User: The target is a DinB family protein from Flavobacterium: MKEIDELINQLEANIEFENLTDLTISKVAVGWHIDHSLKVLNGVIAVLKNSNPEEYKKKFNLMKELIFLLGFIPRGKAKAPKAVRSFEIITKEDLLSQVATAKKSSTEIQNLNSKSFFKHPHFNDLNLKETLYFLKLHTKHHLKIIDDIKKGSK
The starting design is a 64-residue minibinder: GLSEEEIEDIIDKLMKERMKKNGDKLREWYKEFARAPPGIYSEADIERIEAIEDDEDDLYALFF

This is the structural model for those sequences.
């Protein structure tokens, strides 16, 4: 839990750079990465809270095992999504509101059943521990991209 | 043991195969995910997600 809280703080610290871009690194600005990370974090925790632990199905999943062993989500060779042109303008006020929600969400997961789960499209069902690890990997992935954009802007 | 580069190559192949084979299912999953937690994705966000074509890059970016 402290790791998720620290990552939320790192996302918050980058809000001042929301308009920063580097097209050689990402086709979207820093603000998109912050918004996306917070929406995934808040959305996944909401899904965990509403899951029925009795329905959790543990299944072997090779892609999950490889990414969890690797310890980071590779960027692949895919370019940034064209979907940026279709998403709403992201304001600092909206990002701060999402940060506040994320901080509250992180406190709420401490009381969840160990078999509360998130049905991941590539990894199948992730129980509570696996979901927290996924959120750590996912948030770190976007923070790394943000850091690379910031370095390129110097 | 496998190197990080070898693991990354395996992951890349698996991901491309899933995108090619399951693009429609992945898009439908994301629409369901965006609607499940109230107040997180706006209706405008959901409409944009529903309009996403089966482009591997767009689908990949939405899941990671």
């Amino acid at each position: 839990m402290k790791e998720i809280d620290e990552l939320i703080n790192q996302l918050e610290a980058n809000i001042e750079f929301e308009n920063l871009t580097d097209l050689t690194i990402s086709k979207v600005a820093v603000g998109w990465h912050i918004d996306h990370s917070l929406k995934v974090l808040n959305g996944v925790i909401a899904v965990l809270k509403n899951s029925n632990p009795e329905e959790y199905k543990k299944k072997f999943n090779l892609m999950k095992e490889l990414i969890f062993l690797l310890g980071f989500i590779p960027r692949g060779k895919a370019k940034a999504p064209k979907a940026v042109r279709s998403f709403e303008i992201i304001t600092k006020e909206d990002l701060l509101s999402q940060v506040a929600t994320a901080k509250k969400s992180s406190t709420e997961i401490q009381n969840l059943n160990s078999k509360s789960f998130f049905k991941h499209p590539h990894f199948n069902d992730l129980n509570l521990k696996e979901t927290l690890y996924f959120l750590k990997l996912h948030t770190k992935h976007h923070l790394k991209i943000i850091d690379d954009i910031k370095k390129g802007s110097k | 043991g496998l190197s990080e580069e070898e693991i990354e190559d395996i992951i890349d192949k698996l991901m491309k195969e899933r995108m090619k084979k399951n693009g429609d299912k992945l898009r439908e999953w994301y629409k369901e995910f965006a609607r499940a937690p109230p107040g997180i994705y706006s209706e405008a966000d959901i409409e944009r997600i529903e309009a996403i074509e089966d482009d591997e890059d767009d689908l990949y970016a939405l899941f990671f």
Where does it sit?

Reply: Its first helix runs from target Leu66, Leu70 and Pro74 past Pro121 and His122. Its middle meets target Lys39, and its C-terminus reaches target Phe123 and His142. All structures and changes in binding here are computed, not measured. Each design modifies the current lead, and its substitutions carry forward only if it does better.

User: Does L26S with R48L improve binding over the start?

Reply: No, predicted binding declines. Ser26 only grazes target His122, which leucine packed against. Leu48 stays beside target Ser86 and Phe87 but cannot make arginine's hydrogen bond to the Ser86 backbone. Either loss could matter.

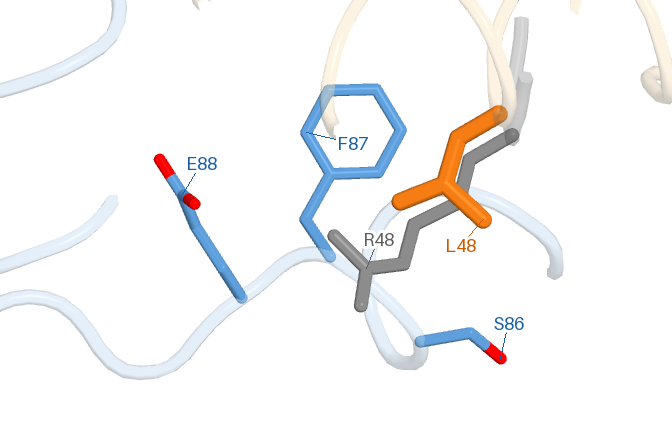
R48L near target Ser86, Phe87 and Glu88, with the old side chain gray, the new one orange and target residues blue. Each close-up shows one of several predicted models, with close polar atoms joined by dashes; some don't hold up in repeat predictions, and the text doesn't count them.

User: How do D12L and L14E affect the binder?

Reply: This design is predicted to outperform the start and becomes the current lead. Asp12 hardly reached the target, whereas Leu12 rests on target Pro74, plausibly a good nonpolar match. Glu14 keeps leucine's contact with target Met63 but loses Leu62. Their contributions cannot be separated.

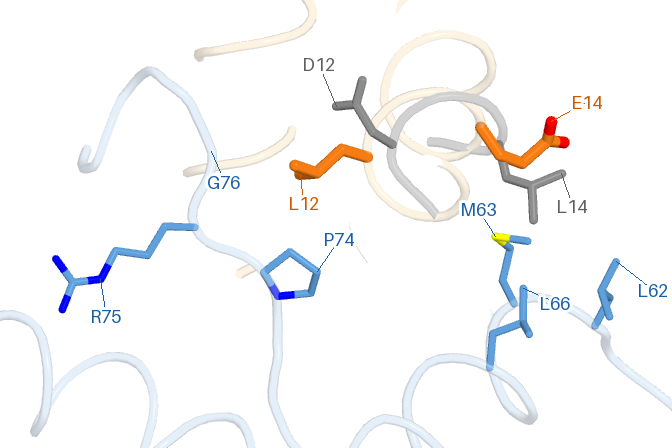
L14E and D12L beside target Leu62, Met63 and Pro74.

User: Your verdict on E8F with L26S: tighter, looser or the same?

Reply: Much looser, by prediction. Glu8 touched target Phe72 and Pro74, while Phe8 keeps only Phe72. Ser26 trades packing on target His122 for a hydrogen bond. Binder Glu4 and Ile7 also lose contacts, suggesting a poorer fit for the first helix.

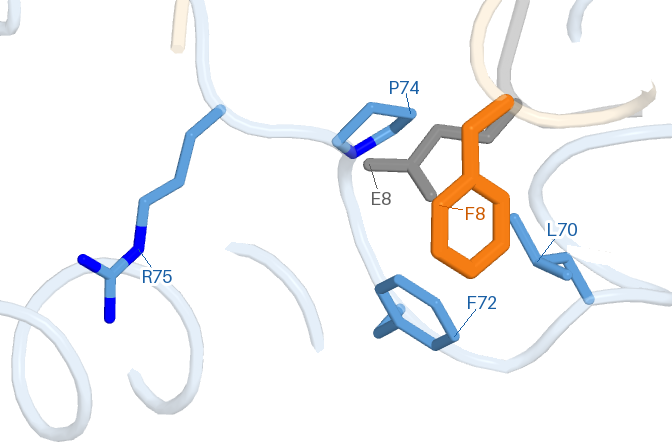
E8F beside target Phe72 and Pro74.

User: Which way does binding move with L12D and F63L?

Reply: Downward, in the model. Asp12 gives up target Pro74 for a hydrogen bond to the Lys77 backbone. In the third helix, Leu63 scarcely reaches target Pro121 and His122, where phenylalanine packed. Both remove nonpolar contact, a likely cost.

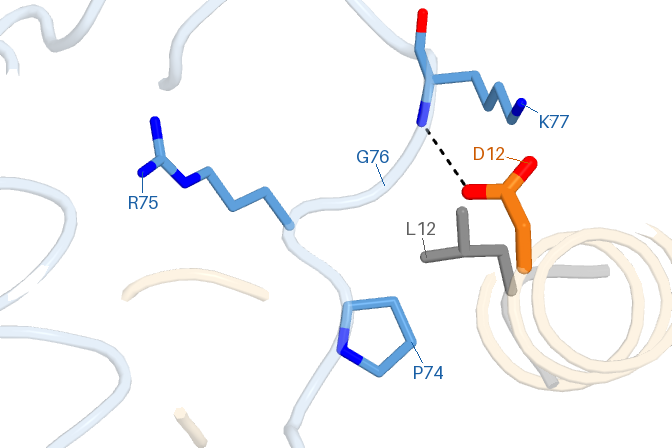
L12D by the target loop from Pro74 to Lys77.

User: Would I11S with L12F help or hurt?

Reply: It is expected to hurt badly. Ile11 nestles among target Leu66, Ile67 and Pro74, a hydrophobic patch that small, polar serine leaves largely uncovered. Phe12 extends from target Pro74 to Arg75 and Gly76, but that broader contact does not rescue the design.

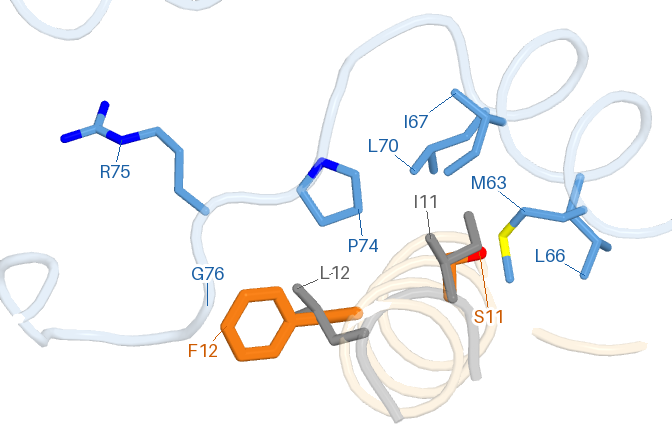
I11S and L12F with target Leu66, Ile67, Pro74 and Arg75.

User: Do E8N and R18L improve on the current lead?

Reply: No, computed binding falls. Asn8 keeps target Pro74 and hydrogen-bonds to the Arg75 backbone, but leaves Phe72. Leu18 cannot replace arginine's hydrogen bond to the target His122 backbone. Binder Ile7 and Ile11 also lose target Leu66.

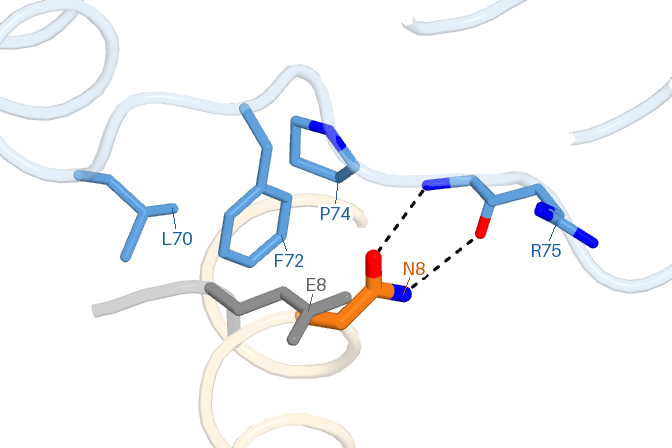
E8N near target Phe72, Pro74 and Arg75.

User: How do you rate I11T with Y30F?

Reply: It is predicted to underperform the current lead. Thr11 touches the same target residues as isoleucine, and position 30 loses only marginal contact with target His36 and Val40. The contacts explain little, though threonine's hydroxyl may suit the hydrophobic patch poorly.

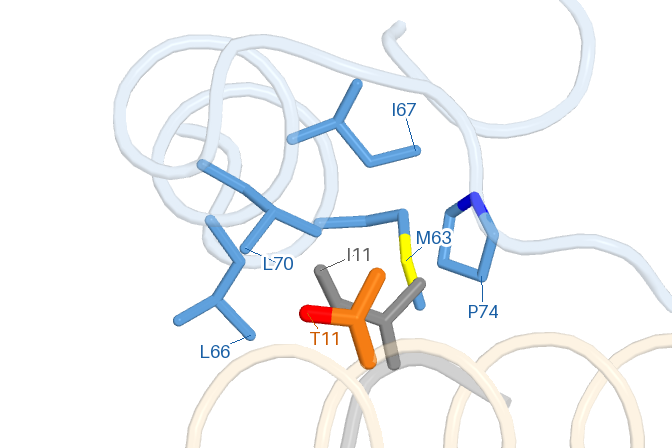
I11T among target Leu66, Ile67 and Pro74.

User: Tighter, looser or the same with L62M and F64Q?

Reply: Looser, in the prediction. The binder's terminal Phe64 lay against target Ile73 and Phe123. Glutamine instead hydrogen-bonds to target His141 and the Arg75 backbone, which may not repay the lost aromatic packing. Position 62 only skims the target either way.

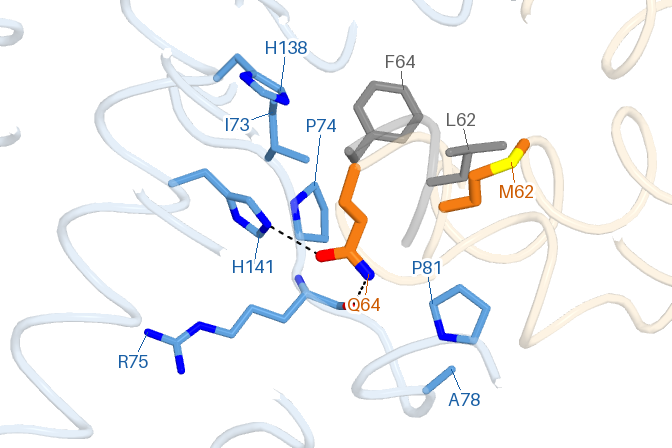
F64Q and L62M with target Ile73, Arg75, Pro81 and His141.

User: Where does binding go with Y41F and F63L?

Reply: Predicted binding goes down. Phe41 preserves tyrosine's contact with target Lys39, while Leu63 again falls short of packing against target Pro121 and His122. Two setbacks now share F63L, which casts suspicion on it without isolating it.

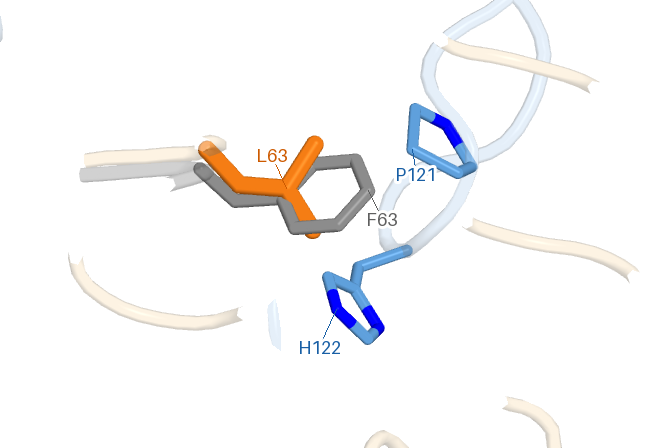
F63L next to target Pro121 and His122.

User: Would P37L and I52V help or hurt?

Reply: They help in the model, and this becomes the current lead. Both lie in binder loops. Pro37 only brushed target Ala46, whereas Leu37 settles on Gly43, where the absent side chain presumably leaves room. Val52 loses isoleucine's contact with target Pro81, so leucine is the likelier contributor, though unproven.

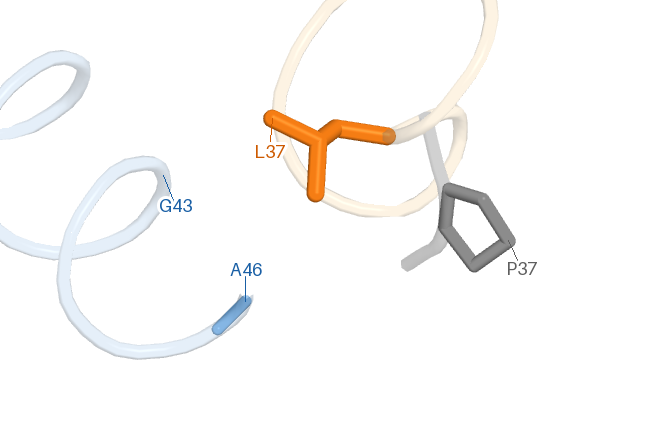
P37L beside target Gly43 and Ala46.

User: Is binding improved by R18Q with L26F?

Reply: No, predicted binding is on a par. Gln18 loses the hydrogen bond to the target His122 backbone, while Phe26 covers target Pro121 as well as His122. A loss and a gain may cancel.

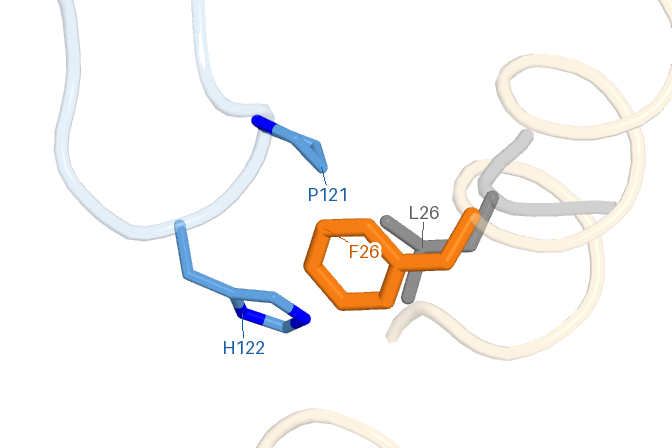
L26F by target Pro121 and His122.

User: How does M19N with E53D compare?

Reply: It is expected to match the current lead. Asn19 gives up most of methionine's contact with target His122. Loop position 53, previously without lasting contact, just reaches target Lys82.

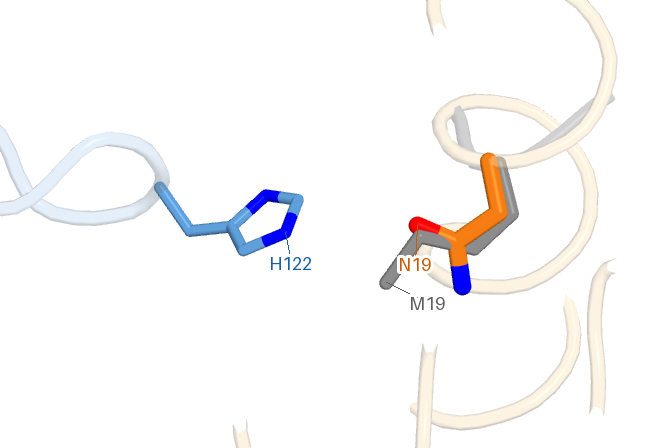
M19N near target His122.

User: What is the verdict on E4D and D57T?

Reply: The same, as computed. The shorter Asp4 still meets target Leu70, and neither residue at binder position 57 holds a consistent contact.

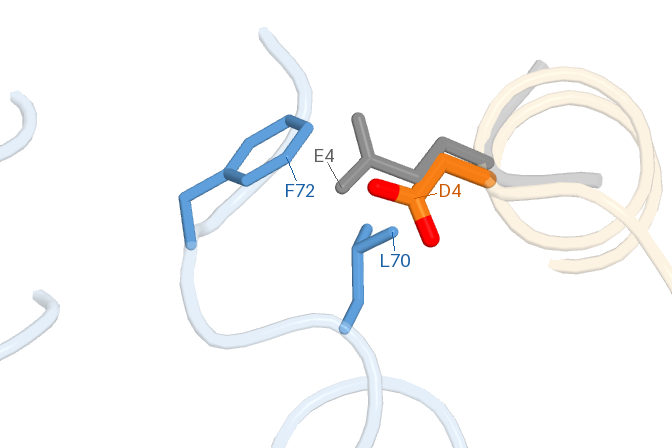
E4D beside target Leu70 and Phe72.

User: In which direction do M19F and L37H move binding?

Reply: Nowhere; the prediction stays flat. Phe19 lies against target His122 as methionine did. His37 only skirts target Gly43, Ala46 and Val47, giving up leucine's closer fit on Gly43. Offsetting effects are possible.

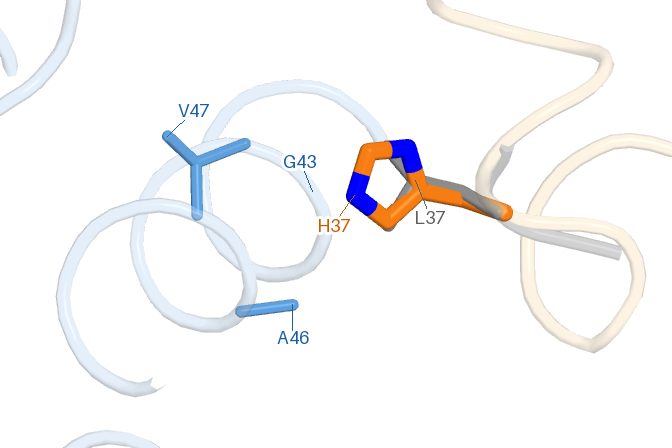
L37H near target Gly43, Ala46 and Val47.

User: Do Y41I and D58I help or hurt?

Reply: They are predicted to hurt greatly. Ile41 largely loses tyrosine's packing against target Lys39, and binder Ile40 loses that lysine too. An aromatic ring may cover lysine's long carbon chain better. Position 58 has no stable target contact before or after, though it could affect the binder's fold.

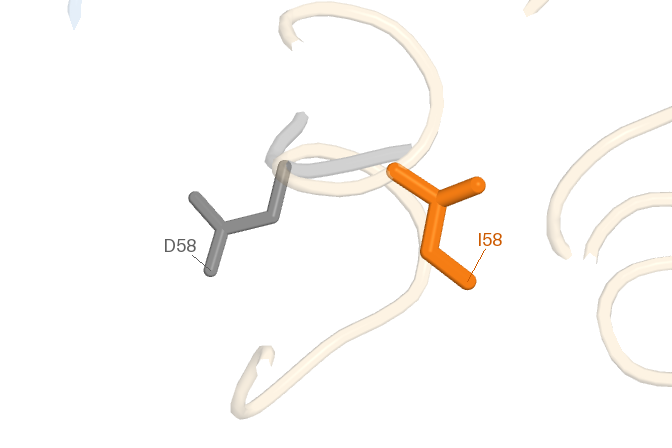
D58I, with the old binder laid onto the new pose and no target residue close enough to draw.

User: Does E28K with L37N improve binding?

Reply: No, modelled binding declines. Binder position 28 stays off the target, and Asn37 still touches target Gly43, so direct contacts offer no clear reason. Farther away, binder Ile7 loses target Leu66 and Leu70.

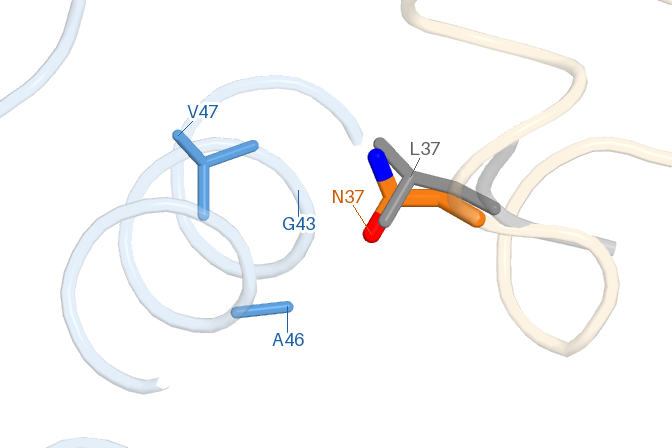
L37N with target Gly43, Ala46 and Val47.

User: How do you evaluate E8D and E14R?

Reply: The design is predicted to fall far below the current lead. Asp8 retains target Phe72 and Pro74, and Arg14 retains target Met63. However, binder Glu4, Ile7 and Met15 lose target Leu70, Leu66 and His122, respectively. The shorter acid or the reversed charge may shift the helix.

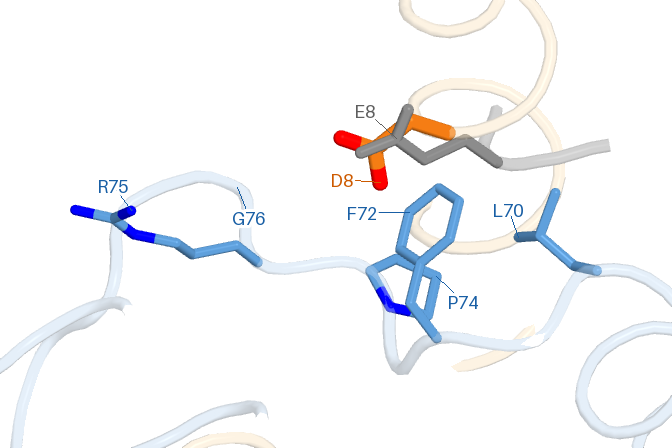
E8D near target Leu70, Phe72 and Pro74.

User: Tighter, looser or the same for I10T with D45Y?

Reply: Looser, the model suggests. In the second helix, Tyr45 meets target Phe87 but sacrifices aspartate's salt bridge to Lys39. Thr10 loses only faint contacts with target Met63 and Leu66, so the broken charge pair seems the likelier cause.

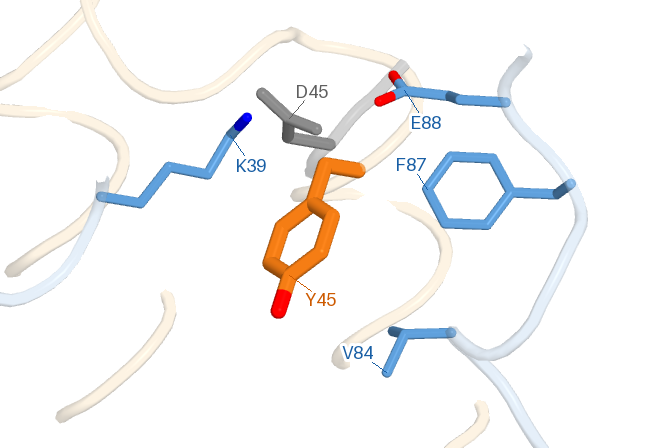
D45Y with target Lys39, Phe87 and Glu88.

User: Which way does binding move with M19F and L26Y?

Reply: Upward, by prediction, making this the current lead. Phe19 keeps methionine's contact with target His122, while Tyr26 spans target Pro121 and His122, where leucine met only the histidine. Aromatic faces plausibly suit these two rings, though neither substitution is tested alone.

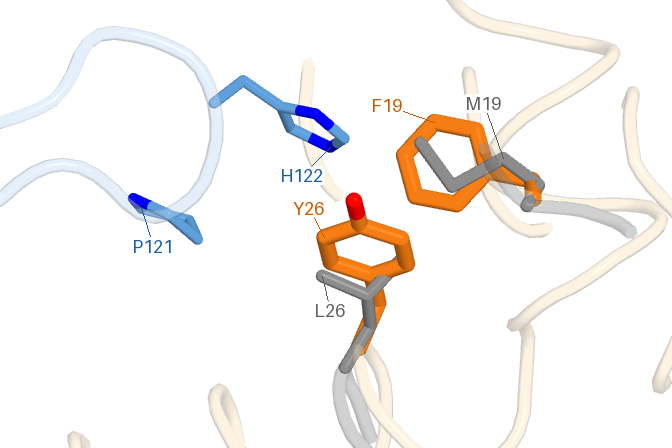
L26Y and M19F around target Pro121 and His122.

User: Which design is best overall?

Reply: That last one, with D12L, L14E, M19F, L26Y, P37L and I52V. It is predicted to bind far better than the start, and its interface is modelled with confidence.
Its sequence is: GLSEEEIEDIILKEMKERFKKNGDKYREWYKEFARALPGIYSEADIERIEAVEDDEDDLYALFF

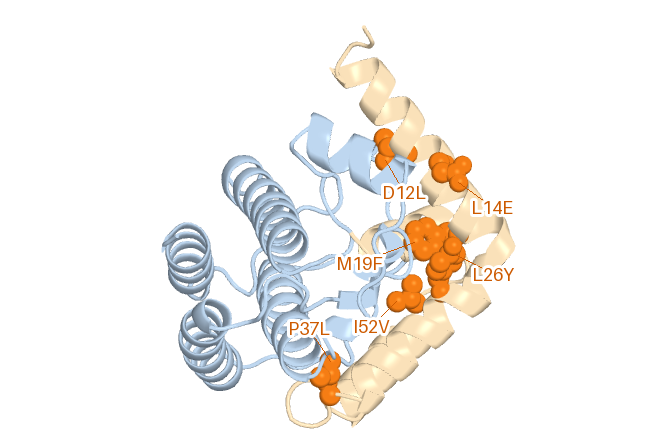
The final complex, with the target pale blue, the binder pale orange and side chains that differ from the start as orange spheres.

User: What does this target want from a binder?

Reply: Substitutions come in pairs here, so each position's role is an inference. The predictions favor hydrophobic residues at binder positions 11 and 12, covering target Leu66, Ile67 and Pro74, with glutamate kept at 8 and 14. Around target Pro121 and His122, they favor aromatics at binder positions 19, 26 and 63, alongside Arg18 as a hydrogen-bond donor. Binder Phe64 supplies a ring against target Ile73 and Phe123, while binder Trp29 and Phe33 cover target Phe118 but are never varied.

On the target helix bearing Lys39 and Gly43, the predictions favor binder Leu37, an aromatic at 41 and an acid at 45. They disfavor small polar residues at 11 or 26, removing the rings at 41, 63 or 64, and trading nonpolar packing for new hydrogen bonds.